User: The site on this target turns on a lysine in the phosphate-gripping loop of an ATP-using enzyme. The target is shikimate kinase from Sphingobacteriaceae: MKPIFLIGFMGSGKTTWGKKLAKKMDLPFVDLDHVFVEEYKMDIPSYFKLHGEEQFRIAEQQILKKQANTDAVISTGGGTPCFFDNMDWIVENGISVYLFHTPQSLYARLNTPKIVERPALKNLSNEELLAFIEEKLEERSEHYERAHIKIDQIHTSLEEIEERIQNHLTEKTI
The binder is a nanobody, which starts as: QVQLQESGGGLVQAGGSLRLSCAASGSSSSFAIVGWYRQAPGKQREFVAISDYGDIMYAGSVKGRFTISRDNAKNTVYLQMNSLEPEDTAVYYCNVQKDGEGYWGQGTQVTVSA

Computed backbone of the complex, before any changes:
Amino acid sequence: MKPIFLIGFMGSGKTTWGKKLAKKMDLPFVDLDHVFVEEYKMDIPSYFKLHGEEQFRIAEQQILKKQANTDAVISTGGGTPCFFDNMDWIVENGISVYLFHTPQSLYARLNTPKIVERPALKNLSNEELLAFIEEKLEERSEHYERAHIKIDQIHTSLEEIEERIQNHLTEKTI
Amino acid sequence: QVQLQESGGGLVQAGGSLRLSCAASGSSSSFAIVGWYRQAPGKQREFVAISDYGDIMYAGSVKGRFTISRDNAKNTVYLQMNSLEPEDTAVYYCNVQKDGEGYWGQGTQVTVSA
Repeated sequence: MKPIFLIGFMGSGKTTWGKKLAKKMDLPFVDLDHVFVEEYKMDIPSYFKLHGEEQFRIAEQQILKKQANTDAVISTGGGTPCFFDNMDWIVENGISVYLFHTPQSLYARLNTPKIVERPALKNLSNEELLAFIEEKLEERSEHYERAHIKIDQIHTSLEEIEERIQNHLTEKTI
Repeated sequence: QVQLQESGGGLVQAGGSLRLSCAASGSSSSFAIVGWYRQAPGKQREFVAISDYGDIMYAGSVKGRFTISRDNAKNTVYLQMNSLEPEDTAVYYCNVQKDGEGYWGQGTQVTVSA
């Protein structure tokens, strides 16, 4: 079976929903950022600082392209599809699933405290964060929108995501 | 139940450096999203740095001076703060997200004197 690549901005739920989807489909879950840390023996921000962004994006591409025959649900980094020919490669070598969110939804997911323990914190405003998300998502949307399957994640159940993937697999096999 | 403990705050002169740590307990798995936020007296909380594995975002006021990092083996998040300015004076909060839920630390005070 081809790898299933989850694509989306920071906060879109790639890891959380990726694990749930993998469990439902009886597949391994692979997080490419974790693969990076295992291979290079350092976390991504430290790698950026030591070697720079250009070197990170080259290494990221190498790790991505190693997944051509990985039978798993694979969570990509938010920037992974946006560099080099990575999105072309993803579309050709796997099933790409874009976990779509509005900037407002991403902002809420990134800025919301756990209500039970910190109710006074839930009303914090962070206009710079929202503006950053809006700008960055606008830059990246042309890459994300090329995915085979676009999921409005808030309004789409796990069962519906799996069904759309299975339908895509059936159409390609026949 | 995830519990977070920040440390490494304190008093430092302008131009100095601090490294904040945030140790997580109550979970055996890594977090999808980690971040640092801060709140200065009389101001609303603002983001400082947010990272998932493939993306890193910094607030404009700290970009180039601060570096977020993590050590998954120690279940710890870091914020390296260089070239500190008096405007960086705030309580700094660690944030992590696991299984769609966000967790916050109690905060650590950073005070930058002129």
Counting straight along each chain as shown, that lysine is the target's K14. What faces it at the start?

Model: The binder's D52, in CDR2, forms a salt bridge with it. Around that pair, the binder's I50, D52, D55 and M57 all pack on the target's M10, and D55 also pairs with the target's R140. CDR3 works a neighboring stretch, where Q97 hydrogen-bonds to the backbone of the target's R109 and E101 pairs with K114. All of this is computed: the complexes are model-generated, and the effects on binding are predictions made by scoring those interfaces, not measurements.

User: Take S51N+E101G first, one edit in CDR2 and one in CDR3. How does the mutant do?

Model: It comes out behind in the prediction, so the starting design remains the running best. Before the edits, S51 only grazes the target's M10 and P45, while E101 holds a salt bridge with K114. The mutant has no reliably modelled pose, so its new contacts can't be read. Glycine has no charge to offer K114, which may be part of the cost, but the pair doesn't show which edit matters more.

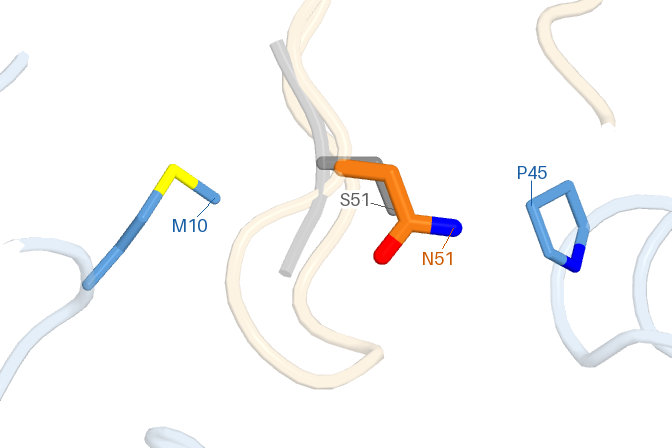
S51N with the old side chain in gray, the new one in orange and the target's M10 and P45 in blue, laid onto the earlier pose. Each close-up shows one of several predicted models, with close polar atoms joined by dashes; the text goes by what most predictions agree on, which may be fewer bonds.

User: Next is D99Y, in CDR3. What does a tyrosine do there?

Model: The edit is expected to hurt, and the starting design stands. D99 has only a glancing contact with the target's T16, so little is visibly lost. The tyrosine's own placement is too uncertain to interpret, and the contacts leave the result unexplained.

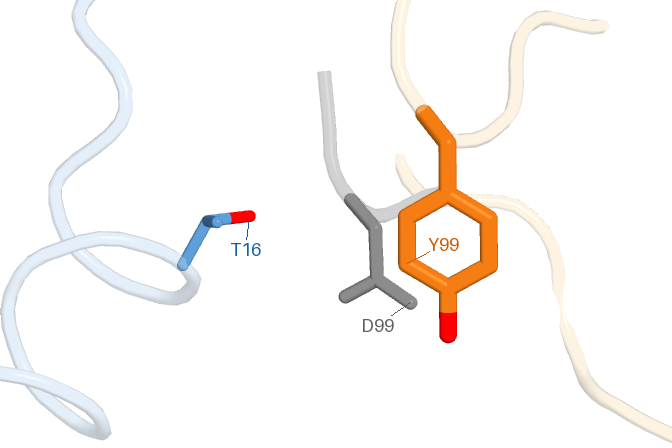
Close-up of D99Y beside the target's T16.

User: And G100R, one position along in CDR3?

Model: This mutant also falls behind in the prediction and isn't carried forward. G100 has no side chain and just brushes the target's T16. Arginine brings a long, positively charged one, and the model settles on no dependable pose for it. A likely reason is that so much bulk is hard to fit here.

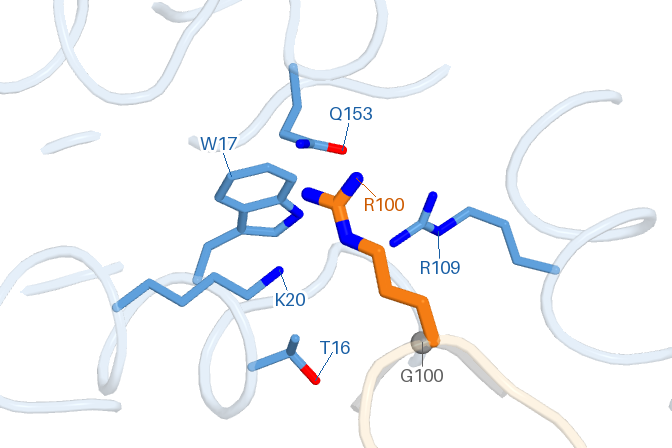
G100R laid onto the earlier pose, near the target's T16, W17, K20 and R109.

User: Back to the residue facing K14. D52E keeps the negative charge and lengthens the side chain. What happens?

Model: D52E comes out ahead in the prediction and becomes the running best. D52 packs on the target's M10 and pairs with K14, but it also sits close to D33, another negative charge. E52 keeps the packing and the salt bridge, and the close approach to D33 is gone. Relief from that repulsion probably explains the gain, which comes even though the binder's I68 no longer packs on P45.

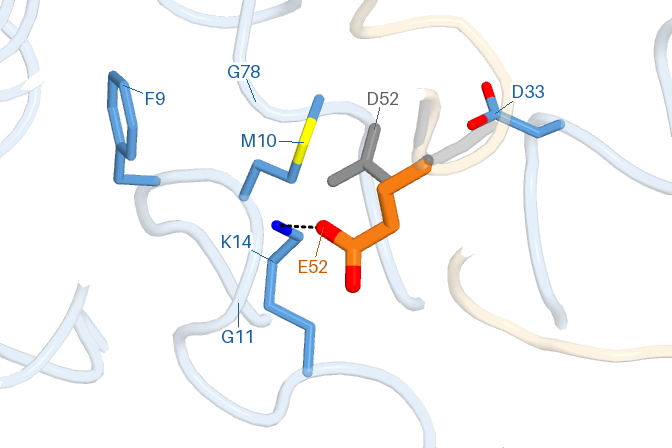
D52E among the target's M10, K14 and D33.

User: With E52 in place, try E52L+G54Y, both in CDR2. Is the mutant better or worse than the running best?

Model: Far worse, by the prediction, so E52 and G54 both stay. E52 gives up its salt bridge with the target's K14, because leucine has no charge to pair with a lysine. G54 had been hydrogen-bonding through its backbone to D33, and whether tyrosine keeps that bond is unclear, since the new pose isn't trustworthy. The lost charge is a plausible cause, but the two edits can't be separated here.

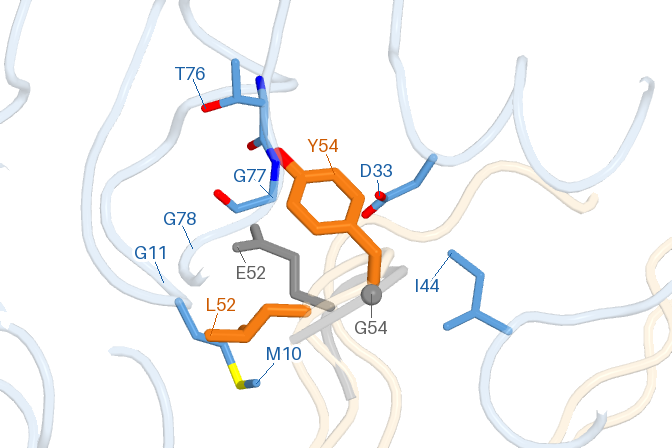
E52L and G54Y laid onto the earlier pose, with the target's M10, D33, I44 and G77 nearby.

User: What about reversing the charge at that position while trimming another CDR2 residue, as in E52R+D55G?

Model: That mutant is expected to hurt binding badly, and the running best is unchanged. E52 pairs with the target's K14, and D55 pairs with R140 while packing on M10 and G78. Arginine would set a positive charge near a lysine, and glycine has nothing to offer R140. Both changes run against the site's charge, which fits the large drop, although no confident pose supports the details and neither edit can be blamed alone.

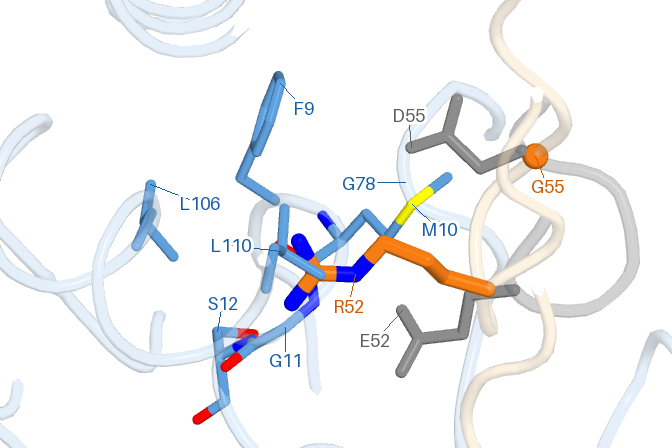
E52R and D55G laid onto the earlier pose, near the target's M10, G78 and L110.

User: Now S51H+G102E, one edit in CDR2 and one in CDR3. Where does it land?

Model: Behind the running best in the prediction, so neither edit is kept. Yet contacts are gained. H51 packs on the target's P45, where S51 only skimmed M10. E102 packs on P113 and K114 and hydrogen-bonds to the backbone of K114, where G102 had little more than a touch. The contacts don't explain the loss, and the pair leaves the responsibility open.

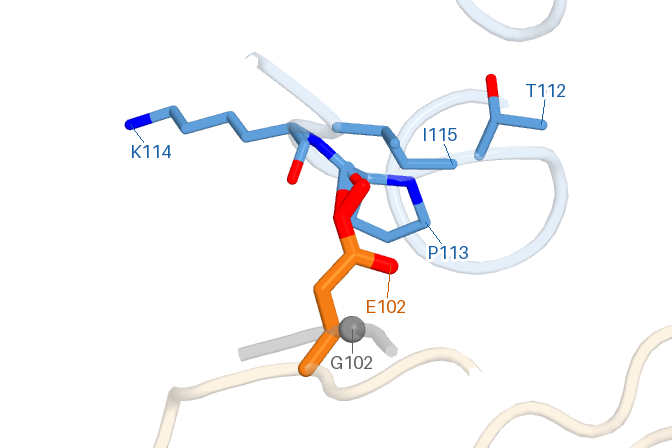
G102E beside the target's P113 and K114.

User: Then E52I, by itself. What does a greasy side chain do opposite K14?

Model: It comes out far behind in the prediction, and E52 stays. E52 packs on the target's M10 and pairs with K14. Isoleucine could suit the methionine but can't form a salt bridge, and the model gives it no firm pose. As a single edit, this is the cleanest sign that an uncharged side chain is a poor match here, probably because K14 loses its partner.

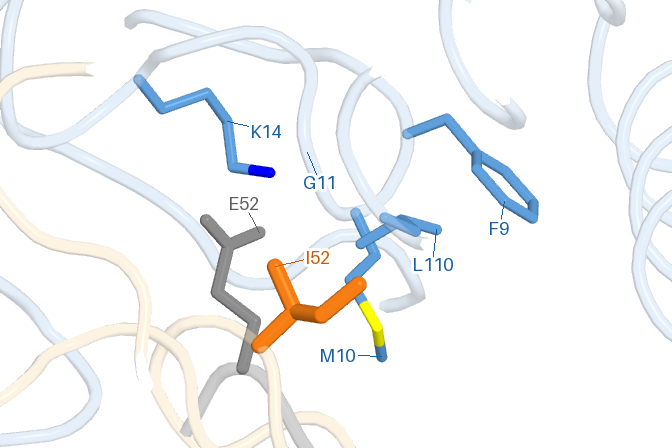
E52I laid onto the earlier pose, with the target's M10, K14 and L110.

User: Consider I50Y+Y53N, two more CDR2 edits. How does this mutant compare?

Model: It is predicted to be much weaker than the running best, which carries on unchanged. Y50 still packs on the target's M10 and gains packing and a backbone hydrogen bond at L110, but it loses L129. N53 keeps only its packing on D33, whereas Y53 also packs on and hydrogen-bonds to D31. Elsewhere, the binder's I33 loses L110. Asparagine's smaller side chain may account for the lost reach at 53, but how the damage divides between the two edits is unknown.

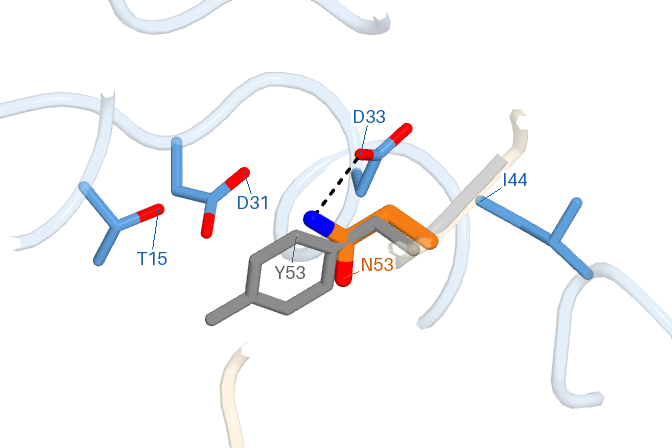
Y53N facing the target's D31 and D33.

User: D99E revisits CDR3 with a longer acid. Does it move the prediction?

Model: Hardly at all: the mutant roughly ties with the running best and isn't adopted. D99 only grazes the target's T16, and E99 makes no steady contact. The binder's F47 also stops packing on N126. With the charge kept and so little contact at stake, a flat result is reasonable.

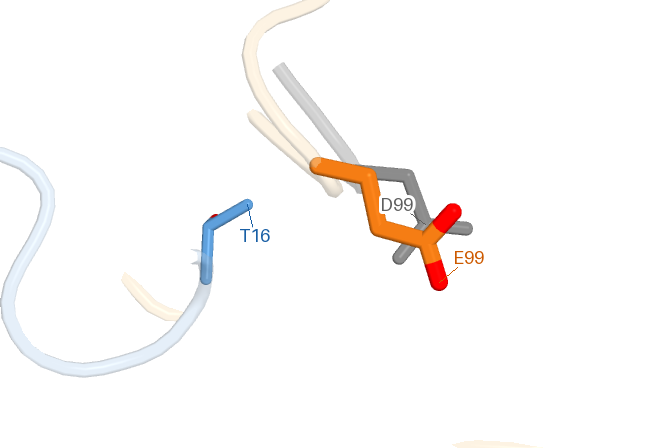
D99E near the target's T16.

User: And I56L, in CDR2?

Model: Also level in the prediction, so I56 stays. Both side chains pack on the target's P45 and F48. They are equally greasy and the same size, which probably explains why the swap changes so little.

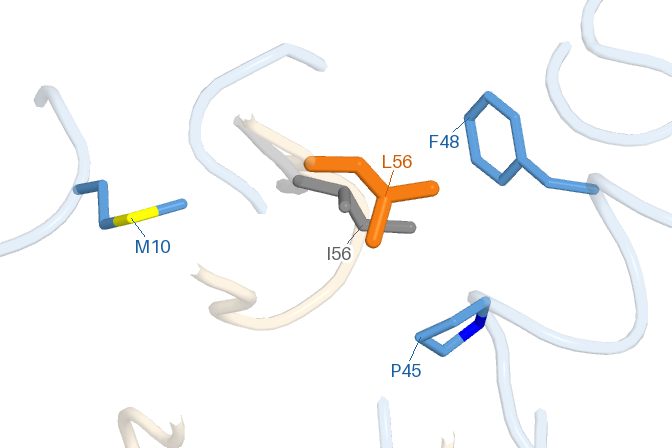
I56L against the target's P45 and F48.

User: Next, G54S+M57F, both in CDR2. What is the result?

Model: This mutant comes out far ahead in the prediction, and both edits join the running best. S54 keeps the backbone hydrogen bond to the target's D33, adds one from its side chain, and packs on I44 and F56. F57 holds on to F9, M10 and F132, as M57 did, and extends to K136 and R140. A small polar group beside an acid and a broad aromatic ring on a greasy patch both make chemical sense, but the gain belongs to the pair.

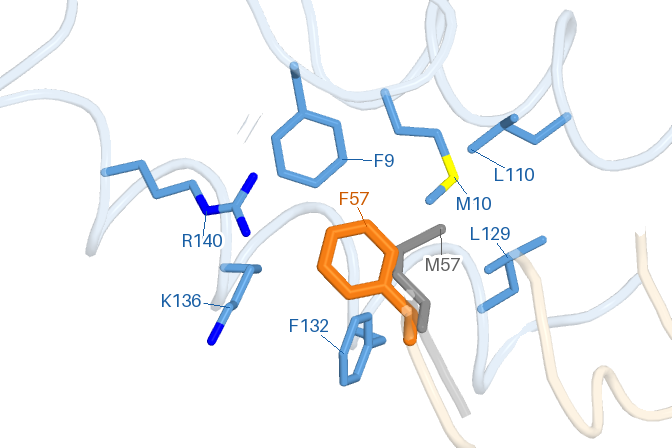
M57F among the target's F9, M10, F132, K136 and R140.

User: S51N can now be tried alone on this new background. What does it do?

Model: It is expected to hurt, and S51 stays. N51 packs on the target's P45, where S51 merely grazed P45 and M10, and the binder's D55 gains a hydrogen bond to the backbone of G79. So the edit is unfavorable without E101G, though the listed contacts don't say why.

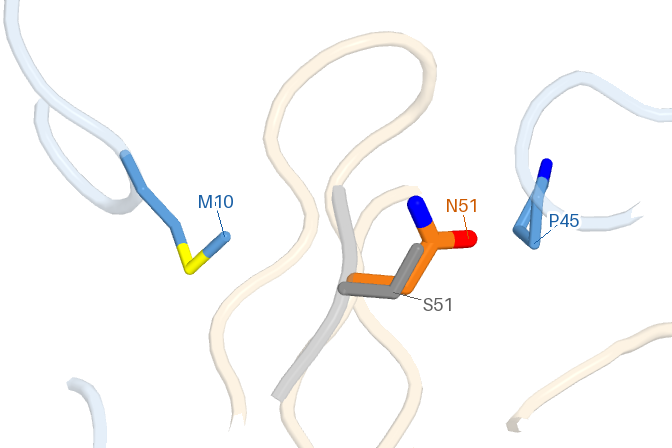
S51N beside the target's M10 and P45.

User: How about Q97W, which puts a large aromatic into CDR3?

Model: The mutant lands behind the running best in the prediction, so the glutamine remains. Q97 hydrogen-bonds through its side chain to the backbone of the target's R109 and L110. W97 packs on R109 but makes neither bond. Added bulk doesn't seem to repay the lost polar contacts.

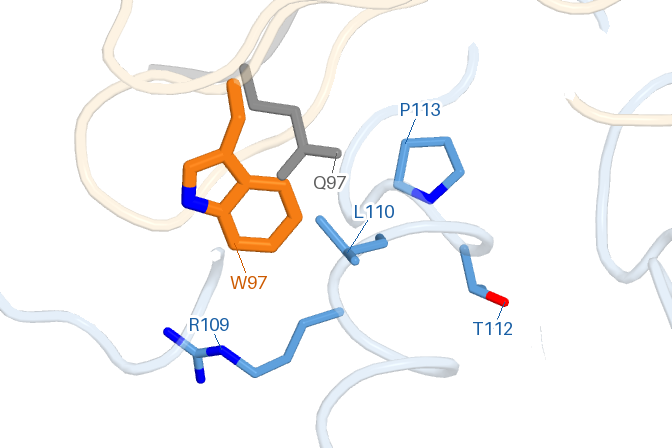
Q97W near the target's R109 and L110.

User: I33L, in CDR1, is a gentle swap on paper. Is it gentle here?

Model: No, it comes out far behind in the prediction, and I33 is kept. Both side chains pack on the target's L110. The differences lie elsewhere: the binder's F47 loses F132, F57 loses R140, and Q97 loses its bond to the backbone of L110. The two residues are the same size but branch differently, so shape may matter at this spot, though that is a tentative reading.

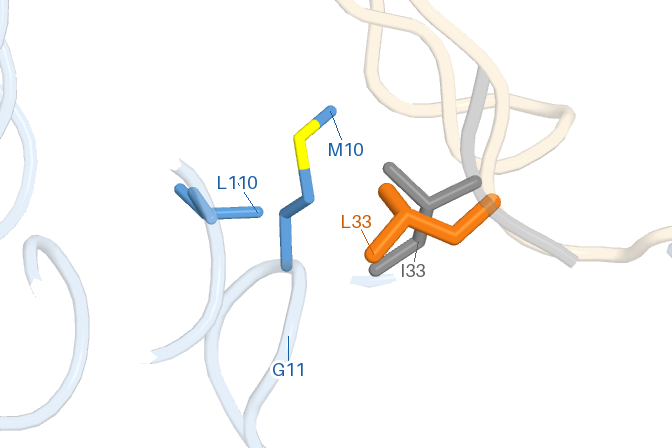
I33L against the target's M10 and L110.

User: Now S54Y+E101D, in CDR2 and CDR3. What becomes of the running best?

Model: It holds its place, because this mutant is predicted to be far worse. Y54 packs on the target's D33, I44, F56, E60 and G77 but loses both of S54's hydrogen bonds to D33. D101 packs on K114 and I115, where E101 had no steady contact on this background. The missing bonds at D33 are a plausible cause, with the caution that two edits changed together.

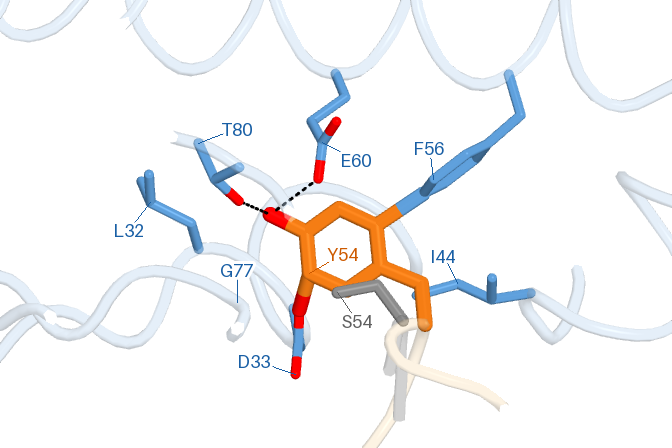
S54Y beside the target's D33, I44, F56 and E60.

User: F57V shrinks the aromatic in CDR2. How does that fare?

Model: F57V is expected to hurt, so the phenylalanine stays. V57 packs on the target's L129 and F132 but gives up F9, M10, K136 and R140, and the whole pose shifts. Valine is probably too small to cover the patch that F57 spans.

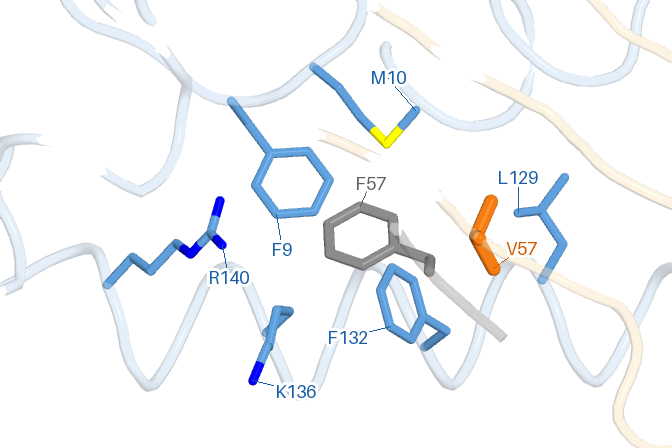
F57V among the target's F9, M10, F132 and R140.

User: And G102N, in CDR3?

Model: This one also trails the running best in the prediction and is set aside. G102 barely meets the target's P113 and I115. N102 packs on T112, hydrogen-bonds to the backbone of R109 and T112, and joins K114 backbone to backbone. Against that, the binder's Q97 loses its bond to the backbone of L110. That loss may contribute, but the contacts don't settle the matter.

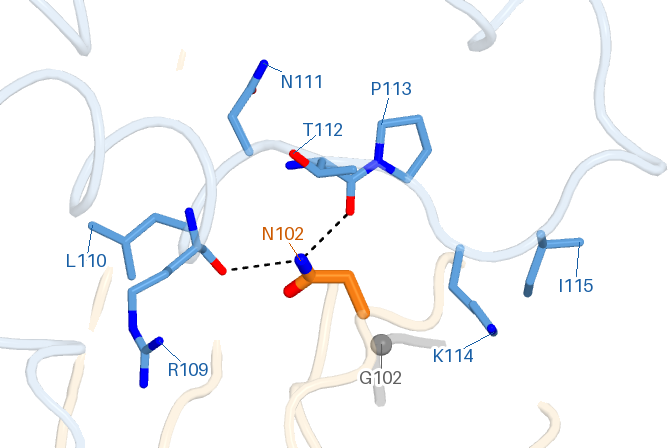
G102N near the target's R109, T112, P113 and K114.

User: Which design is the overall best, then?

Model: The one carrying D52E, G54S and M57F, predicted to be far better than the start: QVQLQESGGGLVQAGGSLRLSCAASGSSSSFAIVGWYRQAPGKQREFVAISEYSDIFYAGSVKGRFTISRDNAKNTVYLQMNSLEPEDTAVYYCNVQKDGEGYWGQGTQVTVSA

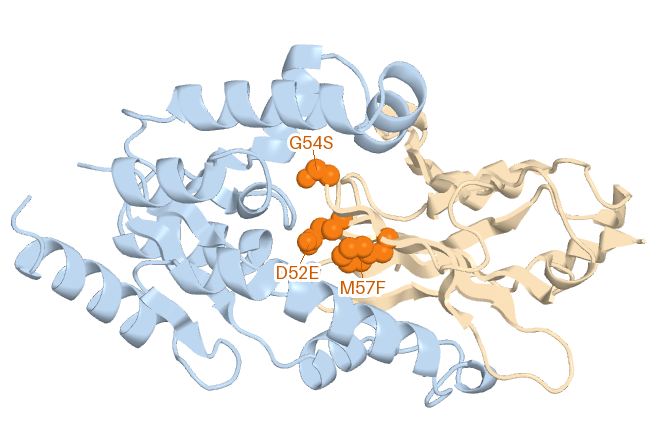
The whole final complex, with the target in pale blue, the binder in pale orange and the changed side chains as orange spheres.

User: What does this target want from a binder?

Model: The predictions favor a CDR2 that matches the site's charges and covers its greasy patch. Position 52 needs an acid for the target's K14, and glutamate does better than aspartate, which sits too near D33. Leucine, isoleucine and arginine all fare badly there, though only isoleucine was tested alone. At 54, a small polar serine suits D33, and tyrosine is best avoided, with the doubt that every edit at 54 came with another. Position 57 favors a broad aromatic over F9, M10 and F132: valine alone falls behind, while phenylalanine's gain over methionine was shared with G54S. Aspartate at 55 is worth keeping for R140, although its only replacement was tested alongside E52R.

Around that core, the predictions favor isoleucine at 33 against L110, glutamine at 97 for the backbone of R109 and L110, and serine at 51. Position 56 accepts isoleucine or leucine, and 99 accepts either acid but not tyrosine. Glycine looks safest at 100 and 102. The edits at 102 also carry a warning: new contacts alone don't guarantee a better prediction.